The target was a DUF3846 domain-containing protein from Bacillales.

Target sequence (its residues appear without a prefix): MKFYVISFDTKLFKMNAEVIKIEWAIHDIYYELSSILGSDSLEFVDFNDEVVMVIDEDGKFKKNNPIFRVITDDGITLDLAGKILFARNVENEFSTDIGSIMAEDIFYLRNNLNIQLLGVVKGE

Starting antibody Fv (heavy chain H: and light chain L:, each numbered sequentially): VH: QVQLVQSGGEVKKPGASVKVSCKASGYTITSRKMSWVRQAPGQGLEWMGWIFSPRGSTNYEQKFQGRVTMTTDTSTGTAYMELRSLTSDDTAVYYCARQQFANGHGRPANAMAVWGQGTTVTVSS VL: DIQLTQSPDSLAVSLGERATINCKSSQSLQSEYNRKNRLAWYQQKPGQPPKLLIYWASARASGVPDRFSGSGSGTDFTLTISSLQAEDVAVYYCQQKRRRLFTFGGGTKVDIK

Here is the predicted structure of the unmutated complex.
Amino acid sequence: MKFYVISFDTKLFKMNAEVIKIEWAIHDIYYELSSILGSDSLEFVDFNDEVVMVIDEDGKFKKNNPIFRVITDDGITLDLAGKILFARNVENEFSTDIGSIMAEDIFYLRNNLNIQLLGVVKGE
Amino acid sequence: QVQLVQSGGEVKKPGASVKVSCKASGYTITSRKMSWVRQAPGQGLEWMGWIFSPRGSTNYEQKFQGRVTMTTDTSTGTAYMELRSLTSDDTAVYYCARQQFANGHGRPANAMAVWGQGTTVTVSS
Amino acid sequence: DIQLTQSPDSLAVSLGERATINCKSSQSLQSEYNRKNRLAWYQQKPGQPPKLLIYWASARASGVPDRFSGSGSGTDFTLTISSLQAEDVAVYYCQQKRRRLFTFGGGTKVDIK
């Protein structure tokens, strides 16, 4: 299972994008997402009909988290704190609403994602 | 078959502590948040906090900060809630409850669908 | 921080008639990220744990009869039982989750008139 992840590289002082691969696809995906995002409280934000963003729900309260401004494919502007994980939105009656990002989605995001680093979460 | 089975009722004196267990079956306890909710006799529901393994992350309601400890034992699939410095105001039924998934989407629904049967704790002198 | 106020504290409704329960939040429960309202409704019968009826303000949990519906947005929410049945006699609670905290309303007792 693959995800496209946006983060802030403090050494290079810029946005970083990477594809993260999870080899165990039958495990509970929310456990794996929690590990990648470093958060026990996740939030899900639609990017378009097929792609969802997964973020730390509490990211705005964590000092020095990056703040990214993202414009979704529907034209909605969002300010998101912390890492942003892109996954497939999969509807299933019984189990998983999150699936592997596809190669065409990765290509699209690398070329078309409207994202800007605004700064970092301030203390207090 | 997801089930939460709690330990039996207890009678305690003021100043003592109580530790309630909640054994999970039908899912991996580390995969979802476990909340603890109490209900005093004739009163409404009161959320106490949640625990999320695998890191043992907790979030307690301010009223219980410093008096409550929530833990998990992943080898037995059991969650625990310990409440210290008991007073008669702590007499209640204590429930464990697991986070709900949204119908047809599998996403967390910010609610609790699977509840334990409850554990009565009576604090009297 | 967030207070939930339920009204009425109790109501009596004839069998087959509509029951309406209100829940008002001191702050908006609408997610800034996905527009979902972070409000749930529970039914509790004597001697039993609560049972989830509605989540996200309007989505029915699995196995909940069609006569239960949730509505509202922001700060004002409603649980409606379109045709009250004998087994619906219970106390009903709203519950919010905003940020990391969960809060319950005070409860509404529903009886048969």

All structures and all gains or losses in binding were computational predictions, and none was checked by experiment.

## Variant 1: H:Pro54→His

With H:Pro54→His in CDR-H2, predicted affinity rose sharply over the starting design. Proline had only rested against Tyr31 in a target helix. Histidine kept that packing and added hydrogen bonds to Ser35 and to the backbone and side chain of Tyr31. Its compact ring can donate and accept hydrogen bonds, which probably suited these polar groups. Nearby, H:Arg55 gained contacts with Gly38 and Ser39, while H:Ser31 lost touch with Asp28. The substitution was carried forward.

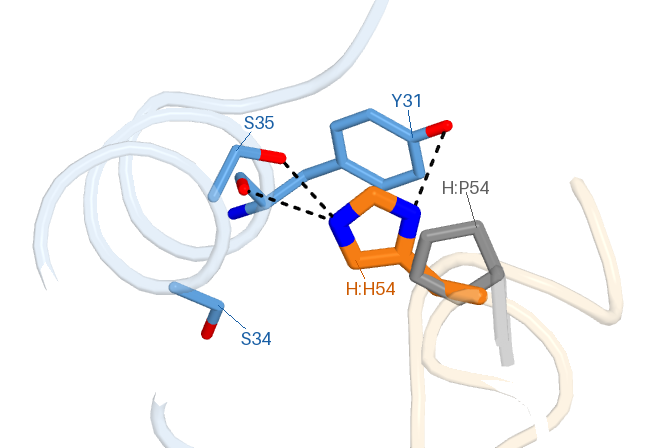
H:Pro54→His beside Tyr31, Ser34 and Ser35, with the old side chain gray, the new one orange and target residues blue. The close-ups each come from a single predicted structure, whose polar contacts are dashed; the discussion ignores those that don't recur across predictions.

## Variant 2: H:Ser57→Gln and L:Arg99→Lys

Combining H:Ser57→Gln in CDR-H2 with L:Arg99→Lys in CDR-L3 made the modelled interaction much weaker. In the best design so far, the serine hydrogen-bonded to Asp40, and the arginine formed a salt bridge with Asp58 and lay against Phe61. The variant could not be placed reliably on the target, so its contacts and the share of each substitution remained unknown. Neither was kept.

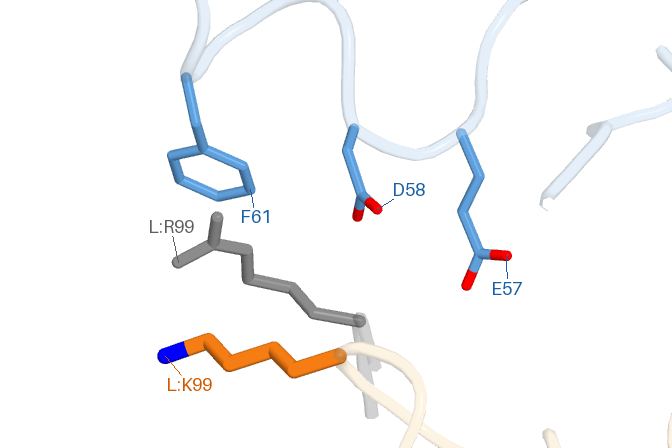
L:Arg99→Lys with target residues Glu57, Asp58 and Phe61.

## Variant 3: H:His54→Arg

Predicted affinity fell steeply with H:His54→Arg in CDR-H2. Arginine still packed against Tyr31, but the hydrogen bonds to Tyr31 and Ser35 disappeared, as did the contact between H:Phe52 and Ser34. Although arginine is a good donor, its long side chain probably could not bring its polar end to the same spot. Histidine stayed.

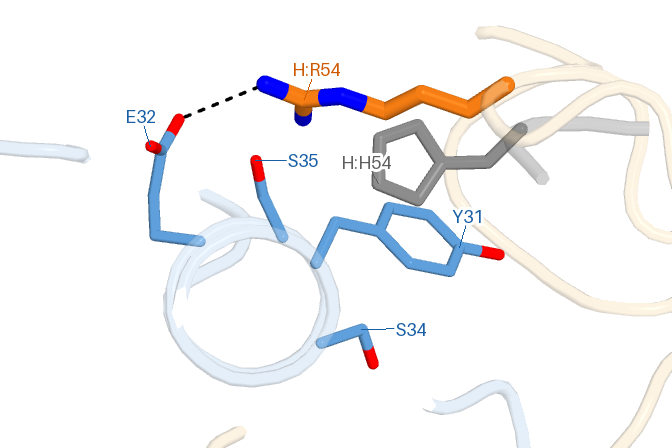
H:His54→Arg with target residues Tyr31, Glu32, Ser34 and Ser35.

## Variant 4: L:Arg38→Lys

L:Arg38→Lys in CDR-L1 left predicted affinity about level with the best design so far. Lysine reproduced the salt bridges that arginine had made with Glu43 and Glu57, suggesting that either positive group could satisfy these acidic residues. Arginine was retained.

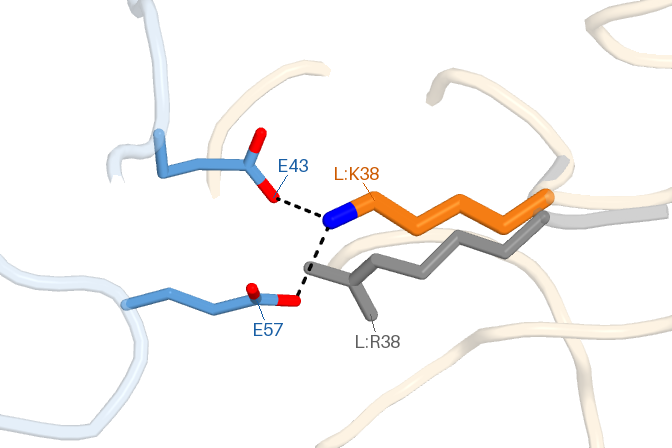
L:Arg38→Lys with target residues Glu43 and Glu57.

## Variant 5: H:His54→Tyr

The CDR-H2 substitution H:His54→Tyr was expected to hurt binding. Tyrosine preserved the packing against Tyr31 but made none of histidine's hydrogen bonds to the helix. An aromatic ring alone was apparently not enough, and tyrosine's hydroxyl, farther from the backbone than histidine's nitrogens, may have overshot their partners. The substitution was dropped.

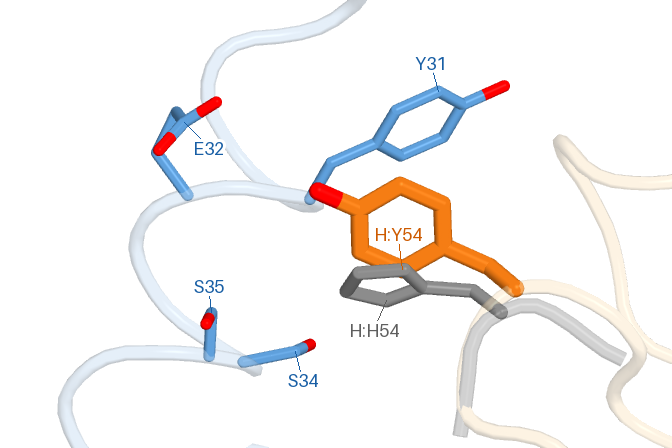
H:His54→Tyr near the target's Tyr31, Glu32, Ser34 and Ser35.

## Variant 6: L:Glu32→Trp

After L:Glu32→Trp in CDR-L1, the modelled interaction became far weaker. Glutamate had formed a salt bridge with Lys60, whereas tryptophan merely grazed Leu78. The likely cost was giving up a charge pair for a bulky ring that found little surface to cover. Glutamate stayed.

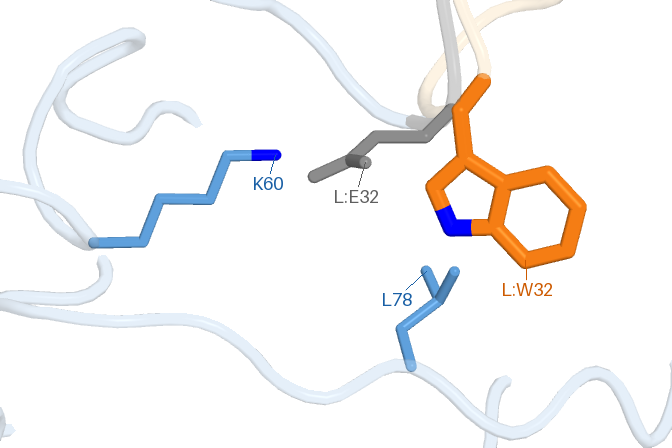
L:Glu32→Trp with target residues Lys60 and Leu78.

## Variant 7: H:His54→Val

H:His54→Val in CDR-H2 lowered predicted affinity. Valine touched Tyr31, but its nonpolar side chain could not hydrogen-bond. H:Phe52 also lost contact with Ser34, and H:His105 with Asp97. Proline, arginine, tyrosine and valine had all packed against Tyr31 and all trailed histidine, which pointed to the hydrogen bonds as its advantage. Valine was not kept.

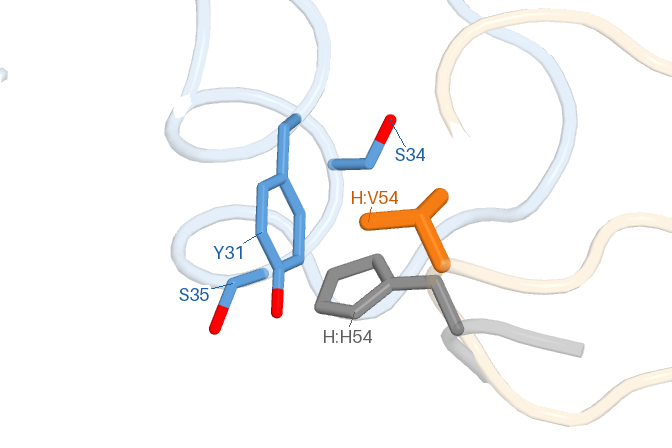
H:His54→Val beside the target's Tyr31, Ser34 and Ser35.

## Variant 8: H:Arg55→Leu and H:His105→Asp

Together, H:Arg55→Leu in CDR-H2 and H:His105→Asp in CDR-H3 made the modelled interaction stronger. Arginine had lain along the loop from Gly38 to Asp40, hydrogen-bonding to the Gly38 backbone and forming a salt bridge with Asp40. Leucine gave up those polar links and settled against Ser34, Ser39 and Asp40. H:His105 had rested on Asp97, while aspartate only brushed Asp28, Ile29, Asp97 and Ile98. H:Ser31 also gained contact with Tyr31.

A closer fit of the less flexible leucine may have outweighed the lost salt bridge, but neither substitution was tested alone. Both entered the best design so far.

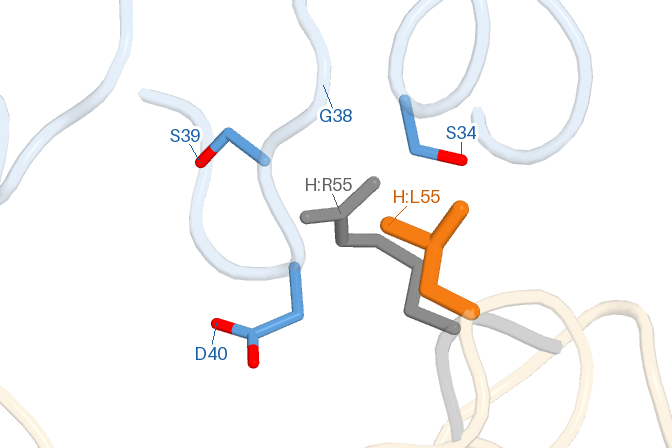
H:Arg55→Leu with target residues Ser34, Gly38, Ser39 and Asp40.

## Variant 9: H:Asn103→Ser

Predicted affinity was essentially unchanged by H:Asn103→Ser in CDR-H3. Asparagine had leaned on Ser95 in a target loop, and the shorter serine made no lasting contact with the target. That contact therefore seemed to contribute little. Asparagine remained.

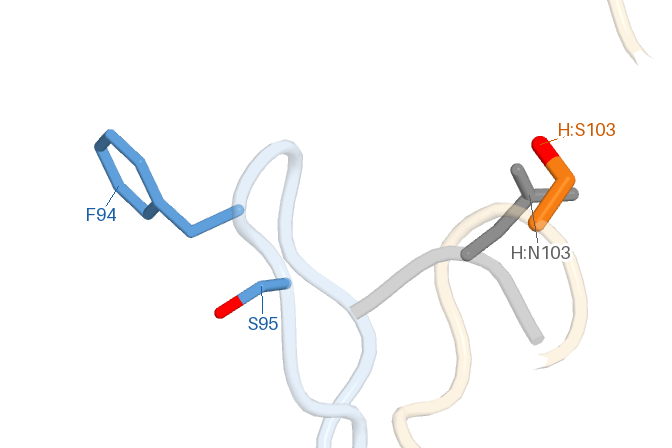
H:Asn103→Ser with target residues Phe94 and Ser95.

## Variant 10: L:Tyr33→Trp and L:Asn34→Pro

The adjacent CDR-L1 substitutions L:Tyr33→Trp and L:Asn34→Pro were expected to hurt binding severely. Tyrosine had covered Glu43, Val45, Ile55 and Leu80 on the target's strands. Tryptophan instead met Val45, Asp46 and Ile76 and hydrogen-bonded to the Asp46 backbone. Proline, which has no donor, lost asparagine's hydrogen bonds to Glu43 and the Phe44 backbone and only skimmed Phe44 and Asp46.

Elsewhere, L:Ser31 lost its hydrogen bond to Glu43 and H:Ser31 left Tyr31. H:Phe101 and H:Asp105 came against Asp28, the latter bringing like charges together. These scattered changes suggested a shift of the whole pose, and the pair was discarded.

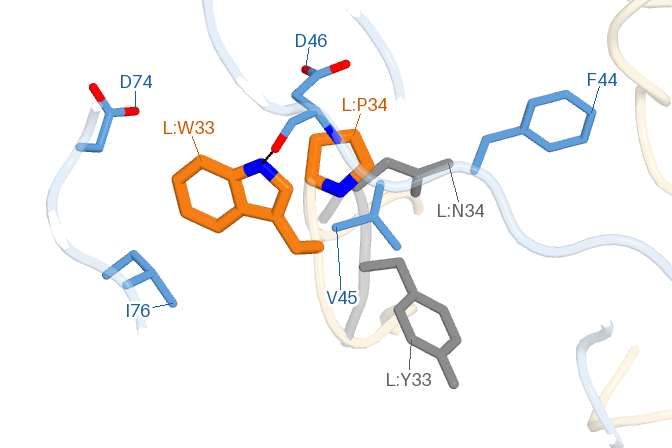
L:Tyr33→Trp and L:Asn34→Pro, with the old binder overlaid on the new pose, near target residues Phe44, Val45, Asp46, Asp74 and Ile76.

## Variant 11: L:Arg38→Lys

L:Arg38→Lys, now made in the design carrying H:Leu55 and H:Asp105, left the modelled interaction about as strong as before. The CDR-L1 salt bridges to Glu43 and Glu57 again survived, consistent with charge mattering more here than side-chain shape. Lysine was not adopted.

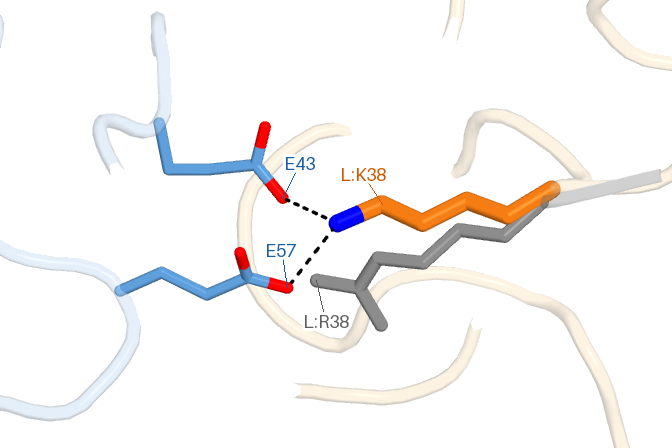
L:Arg38→Lys beside the target's Glu43 and Glu57.

## Variant 12: L:Arg100→Lys

With L:Arg100→Lys in CDR-L3, predicted affinity held roughly steady. Arginine had formed salt bridges with Asp40 and Asp58 and packed against the latter, while lysine paired only with Asp40. The link to Asp58 appeared dispensable, perhaps because L:Arg99 also engaged that residue. Arginine stayed.

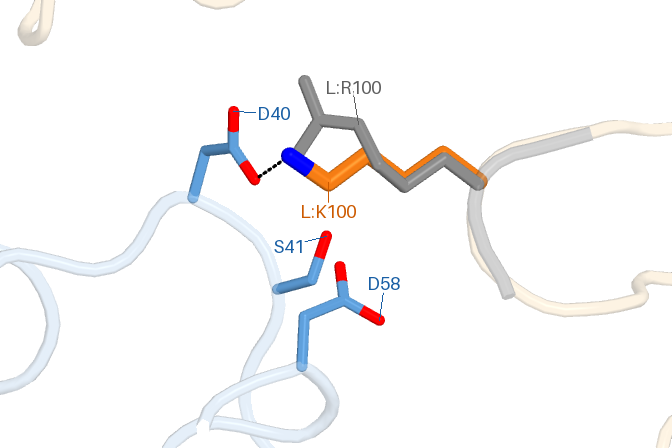
L:Arg100→Lys with target residues Asp40, Ser41 and Asp58.

## Variant 13: H:Lys33→Gln and L:Asn34→Ser

H:Lys33→Gln in CDR-H1 and L:Asn34→Ser in CDR-L1 together brought a large fall in predicted affinity. Glutamine kept lysine's hydrogen bonds to Ser41 and the Asp40 backbone, but lost its packing against Asp40 and its positive charge. Serine still bonded to Glu43 and lay against it, but lacked asparagine's bond to the Phe44 backbone. H:Leu55 also parted from Ser34. The missing charge beside an acidic loop, the missing backbone bond or both could have been responsible. Neither substitution was kept.

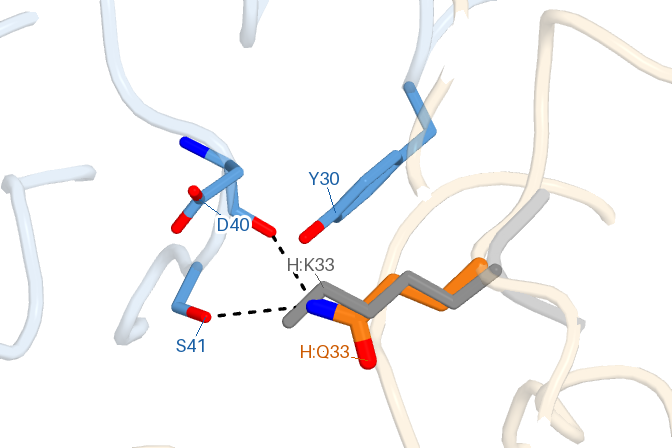
H:Lys33→Gln with target residues Tyr30, Asp40 and Ser41.

## Variant 14: H:Leu55→Val and L:Tyr33→Trp

When H:Leu55→Val in CDR-H2 accompanied L:Tyr33→Trp in CDR-L1, the modelled interaction got weaker. The shorter valine touched Asp40 but no longer reached Ser34 or Ser39. Tryptophan stayed over Glu43, Val45 and Leu80 while exchanging Ile55 for Leu78. H:Asp105 gained contact with Asp28 and the H:Gly106 backbone hydrogen-bonded to Asp97, but H:Ser31 left Tyr31. A poorer fit at either substituted position was plausible, and the pair was dropped.

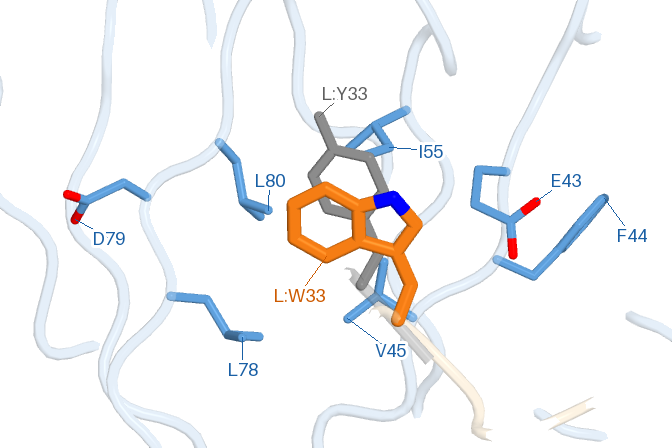
L:Tyr33→Trp among target residues including Glu43, Val45, Ile55, Leu78 and Leu80.

## Variant 15: H:Ser31→Lys and L:Arg99→Leu

Pairing H:Ser31→Lys in CDR-H1 with L:Arg99→Leu in CDR-L3 was expected to hurt binding. Lysine kept serine's contact with Tyr31 and reached Asp28 without forming a salt bridge. Leucine preserved the packing against Phe61 but lost arginine's salt bridge to Asp58. That lost charge pair seemed the likelier cause, though it was not isolated. Both substitutions were set aside.

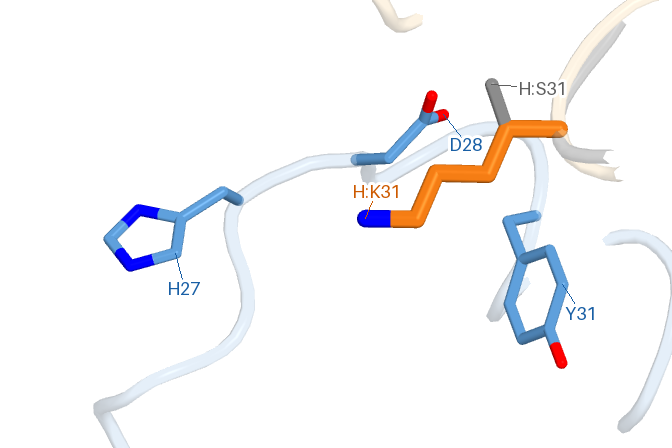
H:Ser31→Lys with target residues His27, Asp28 and Tyr31.

## Variant 16: H:Asn103→Gln

H:Asn103→Gln in CDR-H3 made no appreciable difference to predicted affinity. The longer amide rested on Ser95 as asparagine had and found no new partner. Together with the serine variant, this suggested a position tolerant of neutral polar side chains. Asparagine was retained.

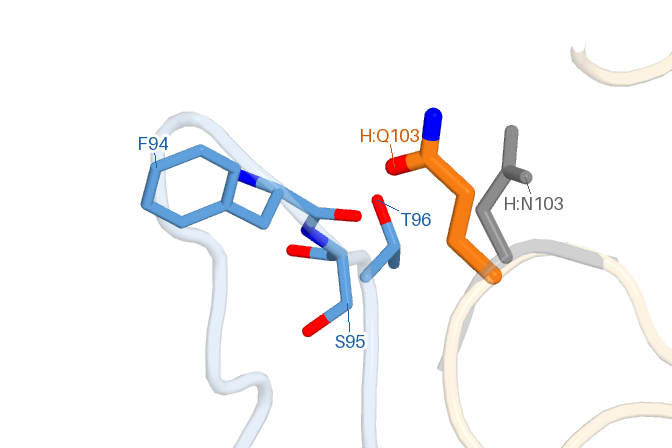
H:Asn103→Gln with target residues Phe94, Ser95 and Thr96.

## The final design and what the predictions favored

The best design overall was variant 8, which carried H:Pro54→His, H:Arg55→Leu and H:His105→Asp. Its predicted affinity was far above that of the starting design, and its interface was modelled with confidence.

Final sequence: VH: QVQLVQSGGEVKKPGASVKVSCKASGYTITSRKMSWVRQAPGQGLEWMGWIFSHLGSTNYEQKFQGRVTMTTDTSTGTAYMELRSLTSDDTAVYYCARQQFANGDGRPANAMAVWGQGTTVTVSS VL: DIQLTQSPDSLAVSLGERATINCKSSQSLQSEYNRKNRLAWYQQKPGQPPKLLIYWASARASGVPDRFSGSGSGTDFTLTISSLQAEDVAVYYCQQKRRRLFTFGGGTKVDIK

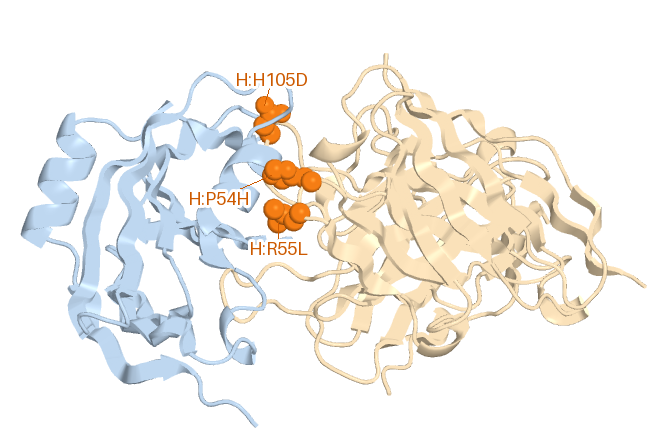
The whole final complex, with the target pale blue, the binder pale orange and side chains that differ from the start as orange spheres.

The predictions most clearly favored H:His54, a compact polar ring that hydrogen-bonded to Tyr31 and Ser35. Beside it, H:Leu55 spanned Ser34, Ser39 and Asp40, although its support came only from paired substitutions. Further packing came from L:Tyr33 over Val45, Ile55 and Leu80, and from the untested H:Phe52, H:Phe101 and H:Pro108 around Tyr30.

This largely acidic site was met by positive side chains: H:Arg32 at Asp28, H:Lys33 by Asp40, and L:Arg38, L:Lys97, L:Arg99 and L:Arg100 across Asp40, Glu43, Glu57 and Asp58. Lysine served about equally well in place of L:Arg38 or L:Arg100, and H:Asn103 tolerated serine or glutamine. Opposite Lys60, the predictions favored the negative charge of L:Glu32.

They argued against replacing H:His54 with a side chain that only packed, and against trading L:Glu32 for a bulky aromatic. On the less certain evidence of paired substitutions, they also disfavored enlarging L:Tyr33, neutralizing H:Lys33 or L:Arg99, and removing the L:Asn34 amide that reached the Phe44 backbone.